# Side-chain replacements in a minibinder against XerD

The target is the Tyr recombinase domain of the tyrosine recombinase XerD from Listeria monocytogenes serotype 4b.

Target sequence: GLPKVLNLDDVEKLLSSSDTSTPLGLRDQAMMEILYATGLRVTELVSLKMDDLHLHMGFIQTIGKGDKERIIPLGKTATTVLEKYLEEARPKLRRPKYRNDFVFLNHHGQGLTRQGFWKILKGIAKESGIEKPITPHTLRHSFATHLLENGADLRSVQELLGHADISTTQIYTHVTKLRLKDVYK

Starting binder sequence: MTEKEKLFKALELFKKYEAADPEEAKKVAEKINEVAASSSEKLKDILRYYFAALALSKKRLDLLQR

Folding the sequences together gives this model.
């Protein structure tokens, strides 16, 4: 069946489920915020490097599947959460043994694997109490749907999120176009 | 301007748009339109995506303040 779309209340419940009093909880919050706010694939998220962050300019840069470069905007909410992780948590997770520039680190100071992130996501999903199945695909689908609802056109969403995970019949709904979109005509 | 320079100019304008009241936001949107009008179709798609992402971010902030 079709993946379920999380409404914004469920998104906020999910993204607030981590214990932000700990470095790993701050990391988890930041990972979830970035994953949702950018539509990155898990492999792109865990591979994100410090040099990919351009927070003073309001975006991140990534090379996704098929070596396609993407410059993805971050709003204030995602930027604030990521900056807190970088300032308050990441220095505590770094280890001298590992000289790496990955943004998101495990408790050993290494970059995360795809499997490591999946275990974290399953834990967050259970803590959230949301009954819908939560997977990285669910989050990407929800983000794509929310972008369409906020004035992105289907071509733009497909181009920037890498097409393969989005079906026009699965997410096509009544969408109100935003006034700024009319300005681009 | 190069396409990369246009993108960075647009990013600065989107930051202004995010902070602006409705009257100023209209003026900033007009400037974004000027950048978009001279841009490739790919950059236009990127700019549409950015606007939608910022609108979504604003909806999330409103939700968090309830």
């Amino acid at each position: 069946g079709l993946p379920k779309v999380l409404n914004l209340d469920d998104v906020e419940k999910l993204l607030s489920s981590s214990d932000t009093s700990t470095p790993l909880g701050l990391r988890d919050q930041a990972m979830m915020e970035i994953l949702y706010a950018t539509g990155l694939r898990v492999t792109e998220l865990v591979s994100l490097k410090m040099d990919d962050l351009h927070l003073h300019m309001g975006f991140i840069q990534t090379i996704g599947k098929g070596d396609k470069e993407r410059i993805i905007p971050l709003g204030k909410t995602a930027t604030t959460v990521l900056e807190k992780y970088l300032e308050e948590a990441r220095p505590k997770l770094r280890r001298p043994k590992y000289r790496n520039d990955f943004v998101f680190l495990n408790h050993h100071g290494q970059g995360l694997t795809r499997q490591g992130f999946w275990k974290i996501l399953k834990g967050i999903a259970k803590e959230s109490g949301i009954e819908k199945p939560i997977t990285p695909h669910t989050l990407r689908h929800s983000f794509a749907t929310h972008l369409l609802e906020n004035g992105a056109d289907l071509r733009s969403v497909q181009e920037l999120l890498g097409h393969a995970d989005i079906s026009t019949t699965q997410i096509y709904t009544h969408v109100t176009k935003l006034r700024l979109k009319d300005v681009y005509k | 301007m190069t396409e990369k320079e246009k993108l960075f100019k647009a990013l600065e304008l989107f930051k202004k748009y995010e902070a602006a009241d409705p009257e100023e936001a209209k003026k900033v949107a007009e400037k974004i339109n000027e950048v978009a009008a001279s841009s490739s179709e790919k950059l236009k798609d990127i700019l549409r995506y950015y606007f939608a992402a910022l609108a979504l971010s604003k909806k999330r902030l409103d939700l968090l303040q309830r």

Binding is judged from predicted complexes, so structures and outcomes alike are computed rather than measured.

1. Changing binder glutamate 12 to tryptophan compromises predicted affinity, and the starting design remains the current lead. The glutamate, on helix 1, has no steady target contact, and the mutant cannot be placed reliably on the target. The contacts do not explain the loss.

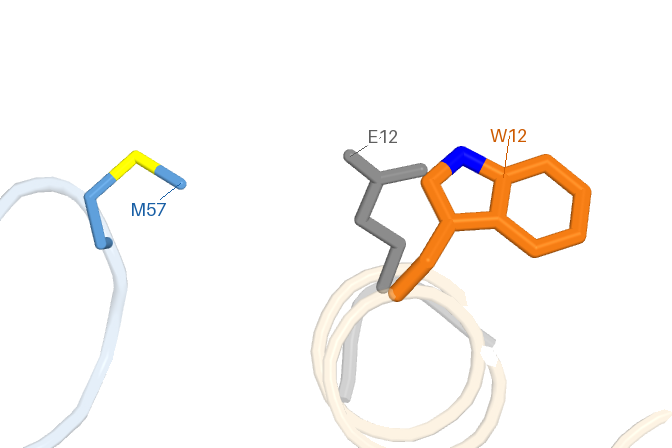
Glutamate 12 to tryptophan near target Met57, with the old side chain gray, the new one orange and the target blue. These views use one predicted model apiece and draw its polar contacts as dashes; the text goes by what most predictions agree on, which may be fewer bonds.

2. With serine 57 to leucine and leucine 63 to valine, the binder is predicted to bind less readily, and neither is kept. On helix 3, Ser57 grazes target Gly75, Lys76 and Thr77, while Leu63 rests against target Leu8, Asp9 and Glu12. The mutant has no dependable binding mode. Crowding at 57 or shorter reach at 63 could be responsible.

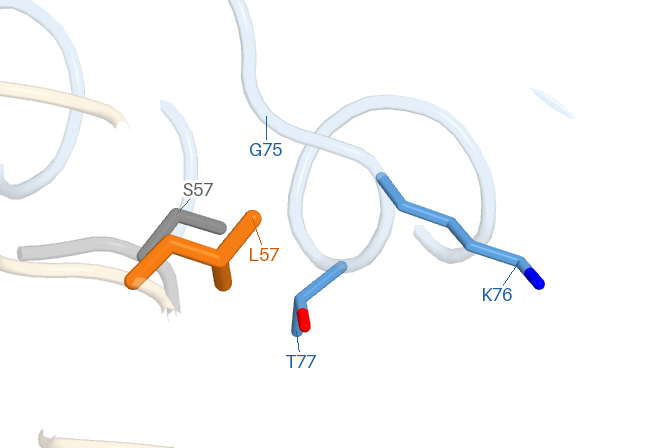
Serine 57 to leucine, with target Gly75, Lys76 and Thr77.

3. Aspartate 45 to arginine with alanine 55 to lysine boosts predicted affinity, and this mutant becomes the current lead. On helix 3, Asp45 pairs with target Arg155 but lies near the like-charged Asp153. Arg45 instead forms a salt bridge with target Glu159 and lies against Ser156 and Arg155, despite the latter's positive charge. Lys55 adds a hydrogen bond to the backbone of target Asn150. Either replacement may help, and the binder also shifts position.

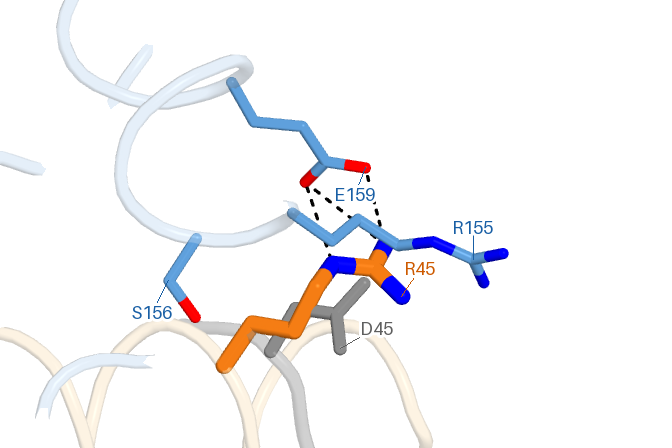
Aspartate 45 to arginine, with target Arg155, Ser156 and Glu159.

4. Glutamate 18 to tyrosine with tyrosine 50 to valine is judged equivalent to the current lead in modelled binding, and is set aside. Position 18, on helix 1, loses its hold on target Lys76. Val50, on helix 3, still touches target Pro73 but lacks the tyrosine's hydrogen bond to the backbone of target Leu74. The binder shifts, and new contacts elsewhere may compensate.

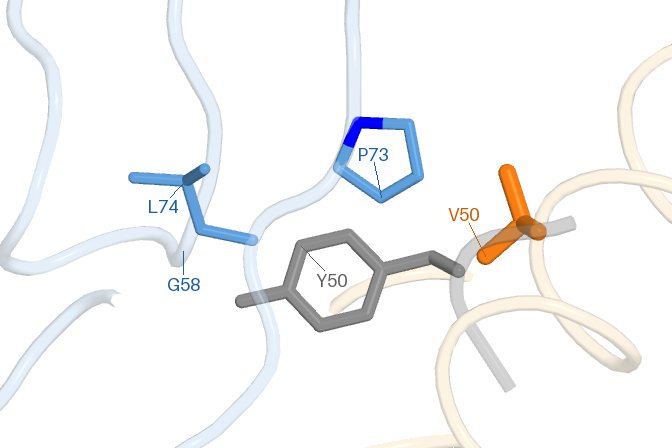
Tyrosine 50 to valine, with target Gly58, Pro73 and Leu74.

5. With tyrosine 50 to isoleucine and lysine 55 to glutamine, binding is expected to stay level, so the current lead stands. Ile50 still meets target Pro73 and Gln55 still meets target Asn150, but both positions lose their hydrogen bonds to the target backbone. Those bonds appear dispensable here.

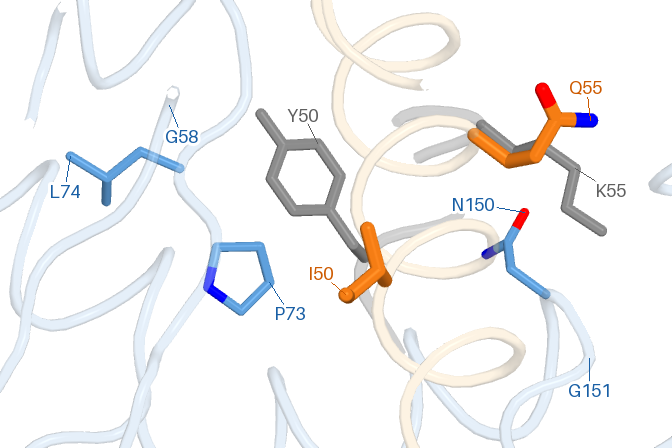
Tyrosine 50 to isoleucine and lysine 55 to glutamine, with target Pro73, Leu74 and Asn150.

6. Predicted affinity for arginine 60 to valine is severely compromised, and the arginine stays. From helix 3, Arg60 forms salt bridges with target Glu12 and Glu33 and leans on Tyr36. With valine, no reliable complex emerges. A short, uncharged side chain probably leaves this acidic patch without a partner.

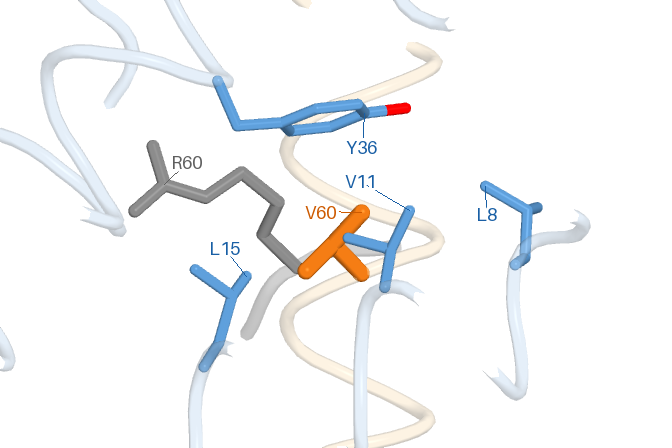
Arginine 60 to valine, with the old binder overlaid on the new pose beside target Leu8, Val11, Leu15 and Tyr36.

7. Given phenylalanine 8 to tryptophan, the binder is predicted to bind as before, and the replacement is not kept. Phe8, on helix 1, touches target Met57, and the larger ring also reaches target Phe59. There seems to be room for either aromatic residue, with no net reward for the extra surface.

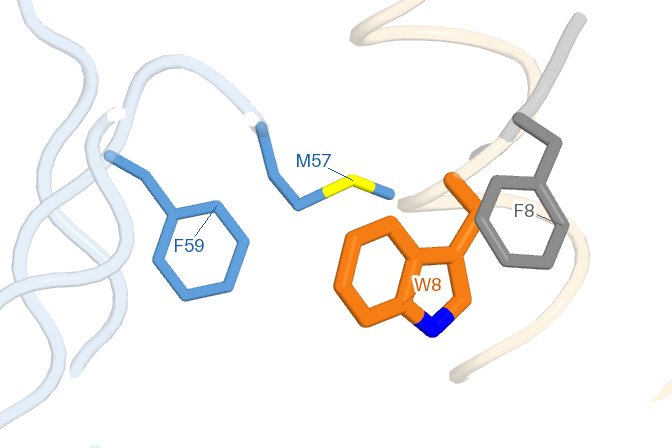
Phenylalanine 8 to tryptophan, with target Met57 and Phe59.

8. Lysine 55 to tyrosine spares predicted affinity, leaving the current lead in place. Tyrosine stays against target Asn150 but gives up the hydrogen bond to its backbone. As with glutamine, this suggests that position 55 needs neither that bond nor a positive charge.

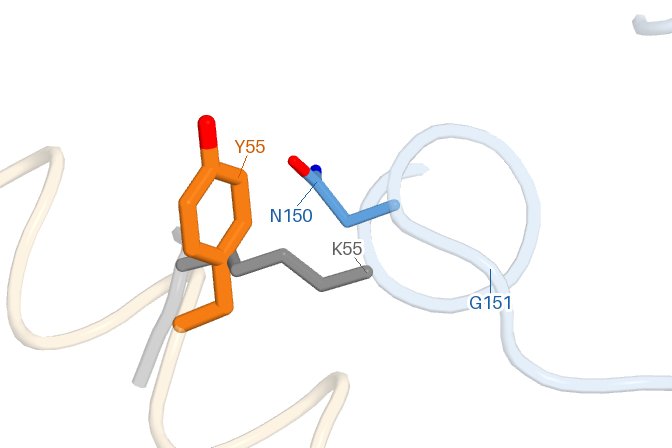
Lysine 55 to tyrosine, with target Asn150 and Gly151.

9. Lysine 16 to glutamate with arginine 48 to asparagine is judged far better in modelled binding, and becomes the current lead. Position 16, on helix 1, has no steady target contact in either form. On helix 3, Arg48 only brushes target Ala152 and Asp153, whereas Asn48 sits against target Ala152 and hydrogen bonds to Ser156 and the backbone of Gly151 and Asp153. A short amide that both donates and accepts hydrogen bonds plausibly suits this loop, though neither replacement is tested alone.

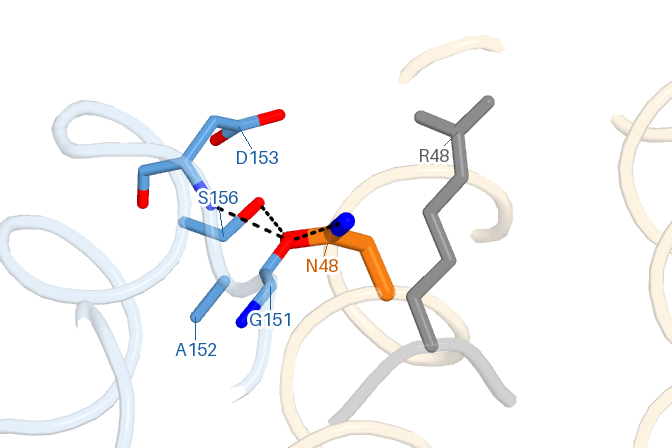
Arginine 48 to asparagine, with target Gly151, Ala152, Asp153 and Ser156.

10. After leucine 63 to arginine and leucine 64 to arginine, binding is expected to match the current lead, and the pair is not adopted. At the end of helix 3, Arg63 adds a salt bridge to target Asp9, and Arg64 pairs with target Glu12 and Glu33. Binder Arg60 already serves those glutamates, which may limit the benefit, and hydrogen bonds are lost elsewhere.

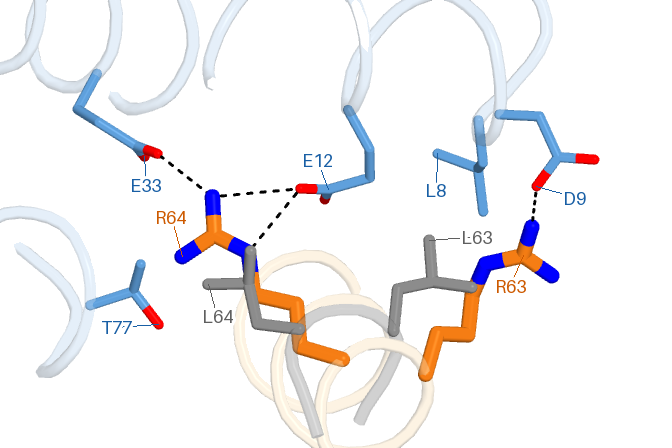
Leucines 63 and 64 to arginine, with the old binder overlaid on the new pose beside target Leu8, Asp9, Glu12 and Glu33.

11. Computed affinity for leucine 56 to glutamine is greatly reduced, and the leucine stays. Leu56, on helix 3, nestles among target Tyr36, Phe143 and His146. Glutamine hydrogen bonds to target Tyr36, His146 and Asn150 but loses Phe143. The new bonds probably fail to repay the cost of taking an amide out of water and into an aromatic pocket.

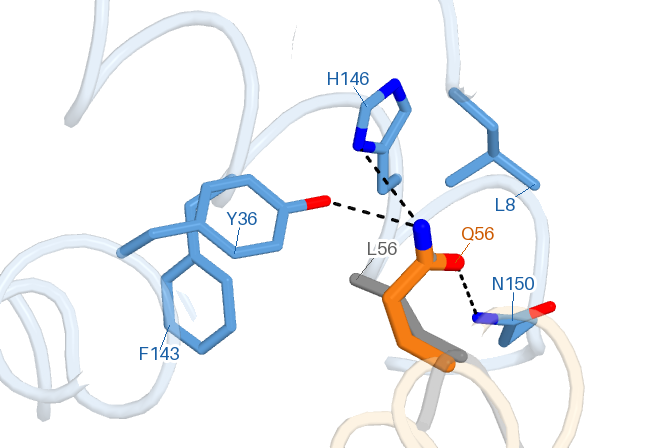
Leucine 56 to glutamine, with target Tyr36, Phe143, His146 and Asn150.

12. With tyrosine 50 to isoleucine and lysine 59 to threonine, the prediction is that the binder probably binds less readily, and neither is kept. Tyr50 now lies along target Ile71, Ile72 and Pro73 and bonds to the Ile71 backbone, while isoleucine retains only Pro73. Thr59, on helix 3, keeps the hydrogen bond to target Asn150 but loses the lysine's packing there. Ile50 is tolerated in mutant 5, so the cost may lie with Thr59 or with the tyrosine's broader role in this lead.

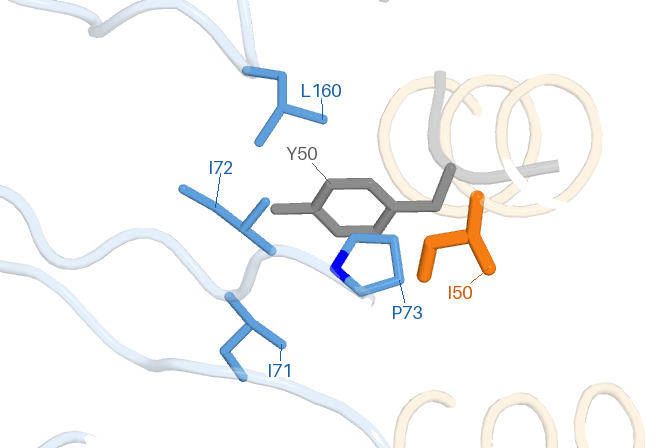
Tyrosine 50 to isoleucine, with target Ile71, Ile72, Pro73 and Leu160.

13. Alanine 52 to valine with leucine 56 to phenylalanine sharply compromises predicted affinity, and both are dropped. Val52 keeps the alanine's contacts with target Leu147, Asn150 and Ala152 and adds Gly151. Phe56 gains target Leu8 and Leu147 but loses Phe143. Binder Arg45 also loses its salt bridge, and Asn48 its bond to target Gly151, suggesting that bulk at one or both positions unseats helix 3.

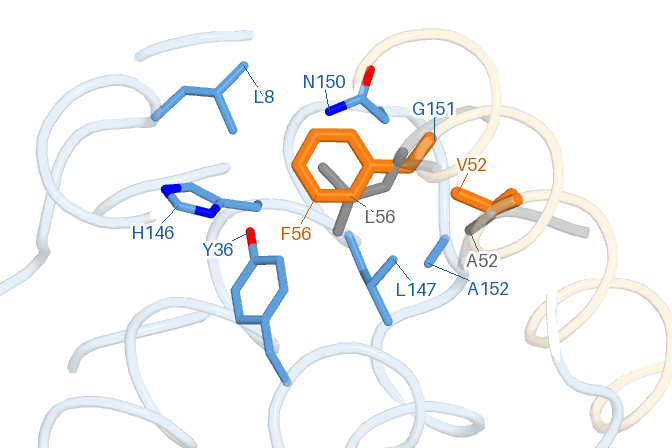
Alanine 52 to valine and leucine 56 to phenylalanine, with target Tyr36, His146, Leu147 and Gly151.

14. Leucine 7 to tryptophan with lysine 55 to glutamine is judged worse in modelled binding, so the current lead stands. On helix 1, Trp7 presses against target Ile71, which the leucine scarcely reaches, and Gln55 stays on target Asn150. Binder Ala52 loses contact with target Leu147. Since Gln55 is tolerated earlier, the bulky tryptophan is the likelier cause, though it is not isolated.

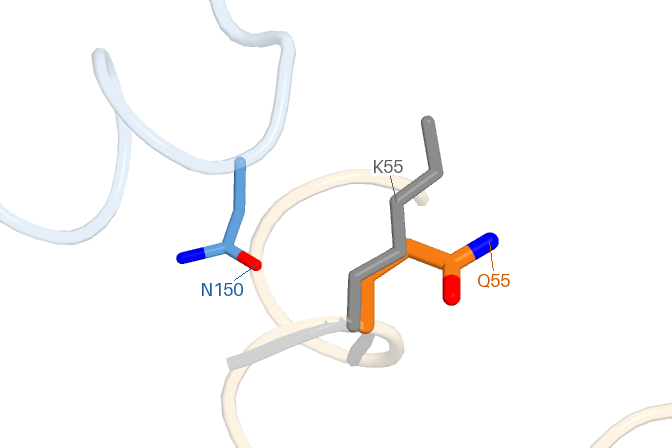
Lysine 55 to glutamine, with target Asn150.

15. With glutamate 18 to tyrosine alone, binding is expected to stay level, and the glutamate is retained. Glu18 touches target Gly75 and Lys76 and hydrogen bonds to the Lys76 backbone. Tyrosine keeps only the packing on Lys76, so that bond seems to contribute little.

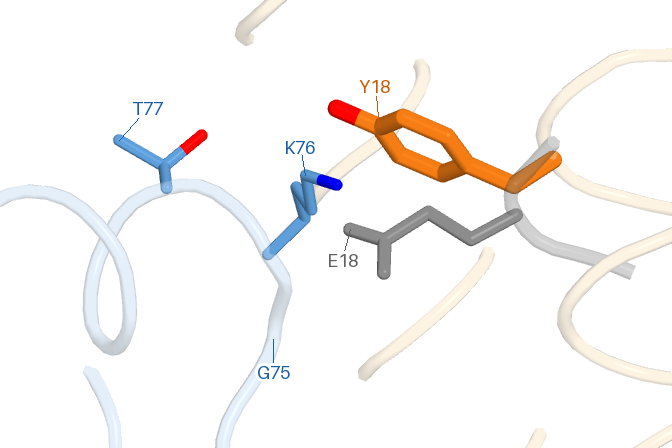
Glutamate 18 to tyrosine, with target Gly75, Lys76 and Thr77.

16. Predicted affinity for arginine 45 to tryptophan with lysine 59 to glutamine is unaltered, and neither is carried forward. Trp45 still covers target Ser156 and Glu159, shedding both the salt bridge and the repulsion from target Arg155. Gln59 keeps the hydrogen bond to target Asn150 and reaches Leu8. Packing may matter more than charge at 45, although new helix 1 contacts complicate the comparison.

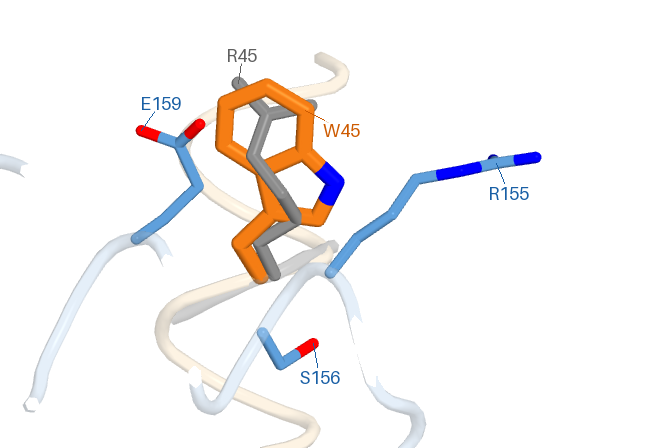
Arginine 45 to tryptophan, with the old binder overlaid on the new pose beside target Arg155, Ser156 and Glu159.

17. Carrying leucine 11 to tryptophan and arginine 45 to serine, the binder is predicted to bind less readily, and the current lead is unchanged. Trp11, on helix 1, keeps target Phe59, adds Leu178 and bonds to the Met57 backbone. Ser45 hardly reaches the target, and binder Asn48 loses its bonds to the target loop backbone. Serine may be too small to support this region, but Trp11 could also contribute.

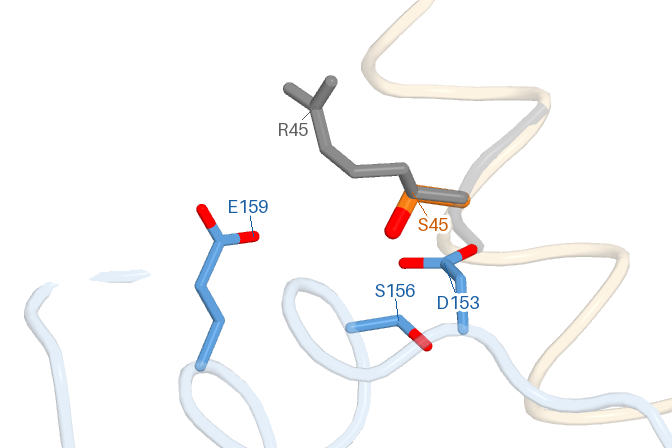
Arginine 45 to serine, with the old binder overlaid on the new pose beside target Asp153, Ser156 and Glu159.

18. Leucine 54 to methionine with leucine 63 to arginine boosts predicted affinity, and this mutant becomes the current lead. Leu54, on helix 3, has no steady contact, whereas the flexible methionine reaches target Pro73 and Gly75. Arg63 keeps target Leu8 and adds a salt bridge to Asp9. That bridge brings no net gain in mutant 10, so either Met54 matters here or Arg64 masks a benefit there.

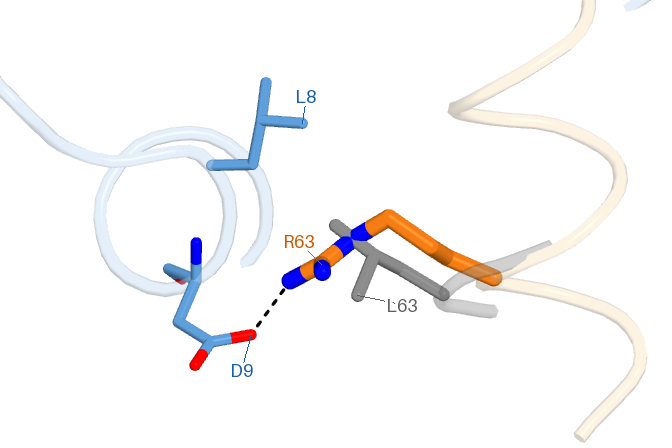
Leucine 63 to arginine, with target Leu8 and Asp9.

19. With tyrosine 49 to valine, binding is expected to increase over the current lead, and the replacement is kept. Tyr49, on helix 3, contacts target Leu147, Ser156, Val157, Leu160 and Leu161. Valine retains only Ser156, Val157 and Leu160, while binder Tyr50 gains contact with target Leu160. A compact nonpolar side chain may fit this helical surface more comfortably, though the contacts alone do not settle why.

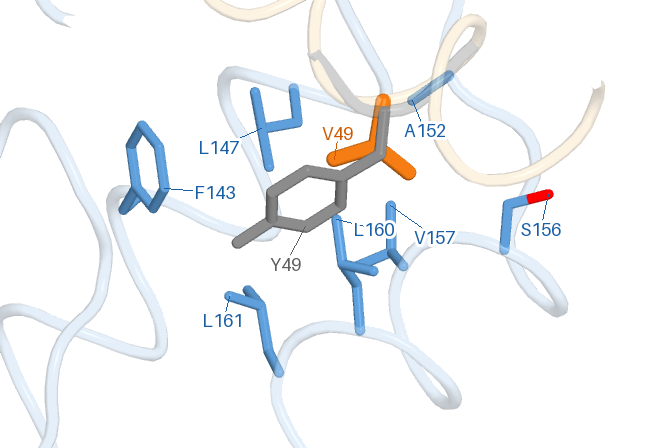
Tyrosine 49 to valine, with target Leu147, Ser156, Val157, Leu160 and Leu161.

Mutant 19 is the best design overall and is predicted to bind far better than the start, with a confidently modelled interface. It carries Glu16, Arg45, Asn48, Val49, Met54, Lys55 and Arg63.

Final binder sequence: MTEKEKLFKALELFKEYEAADPEEAKKVAEKINEVAASSSEKLKRILNVYFAAMKLSKKRLDRLQR

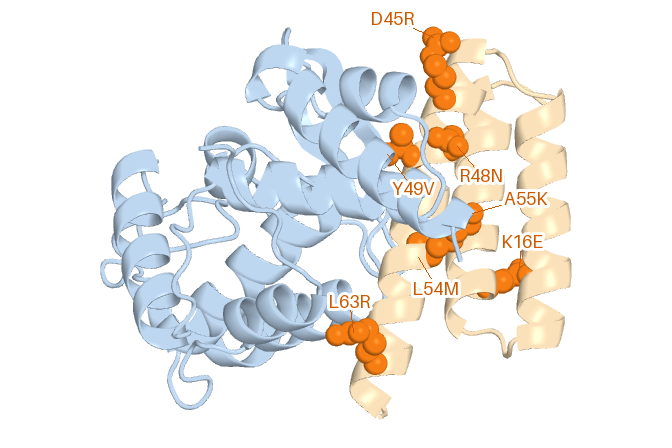
The final complex, with the target pale blue, the binder pale orange and side chains that differ from the start as orange spheres.

The predictions favor an interface carried by binder helix 3, with helix 1 adding nonpolar contacts around target Phe59, Ile71 and Pro73. Single replacements give the clearest preferences: arginine at 60 for target Glu12 and Glu33, leucine at 56 for the aromatic pocket, and valine over tyrosine at 49. Paired replacements suggest asparagine at 48 for the target loop from Gly151 to Asp153, a large side chain at 45, and methionine at 54 together with arginine at 63. Binder positions 8, 18 and 55 appear more forgiving.

The predictions disfavor removing the arginine at 60, placing a polar amide at 56, and enlarging 52 and 56 together. Added hydrogen bonds and salt bridges do not by themselves improve predicted binding, and seem most useful where the surrounding packing is preserved.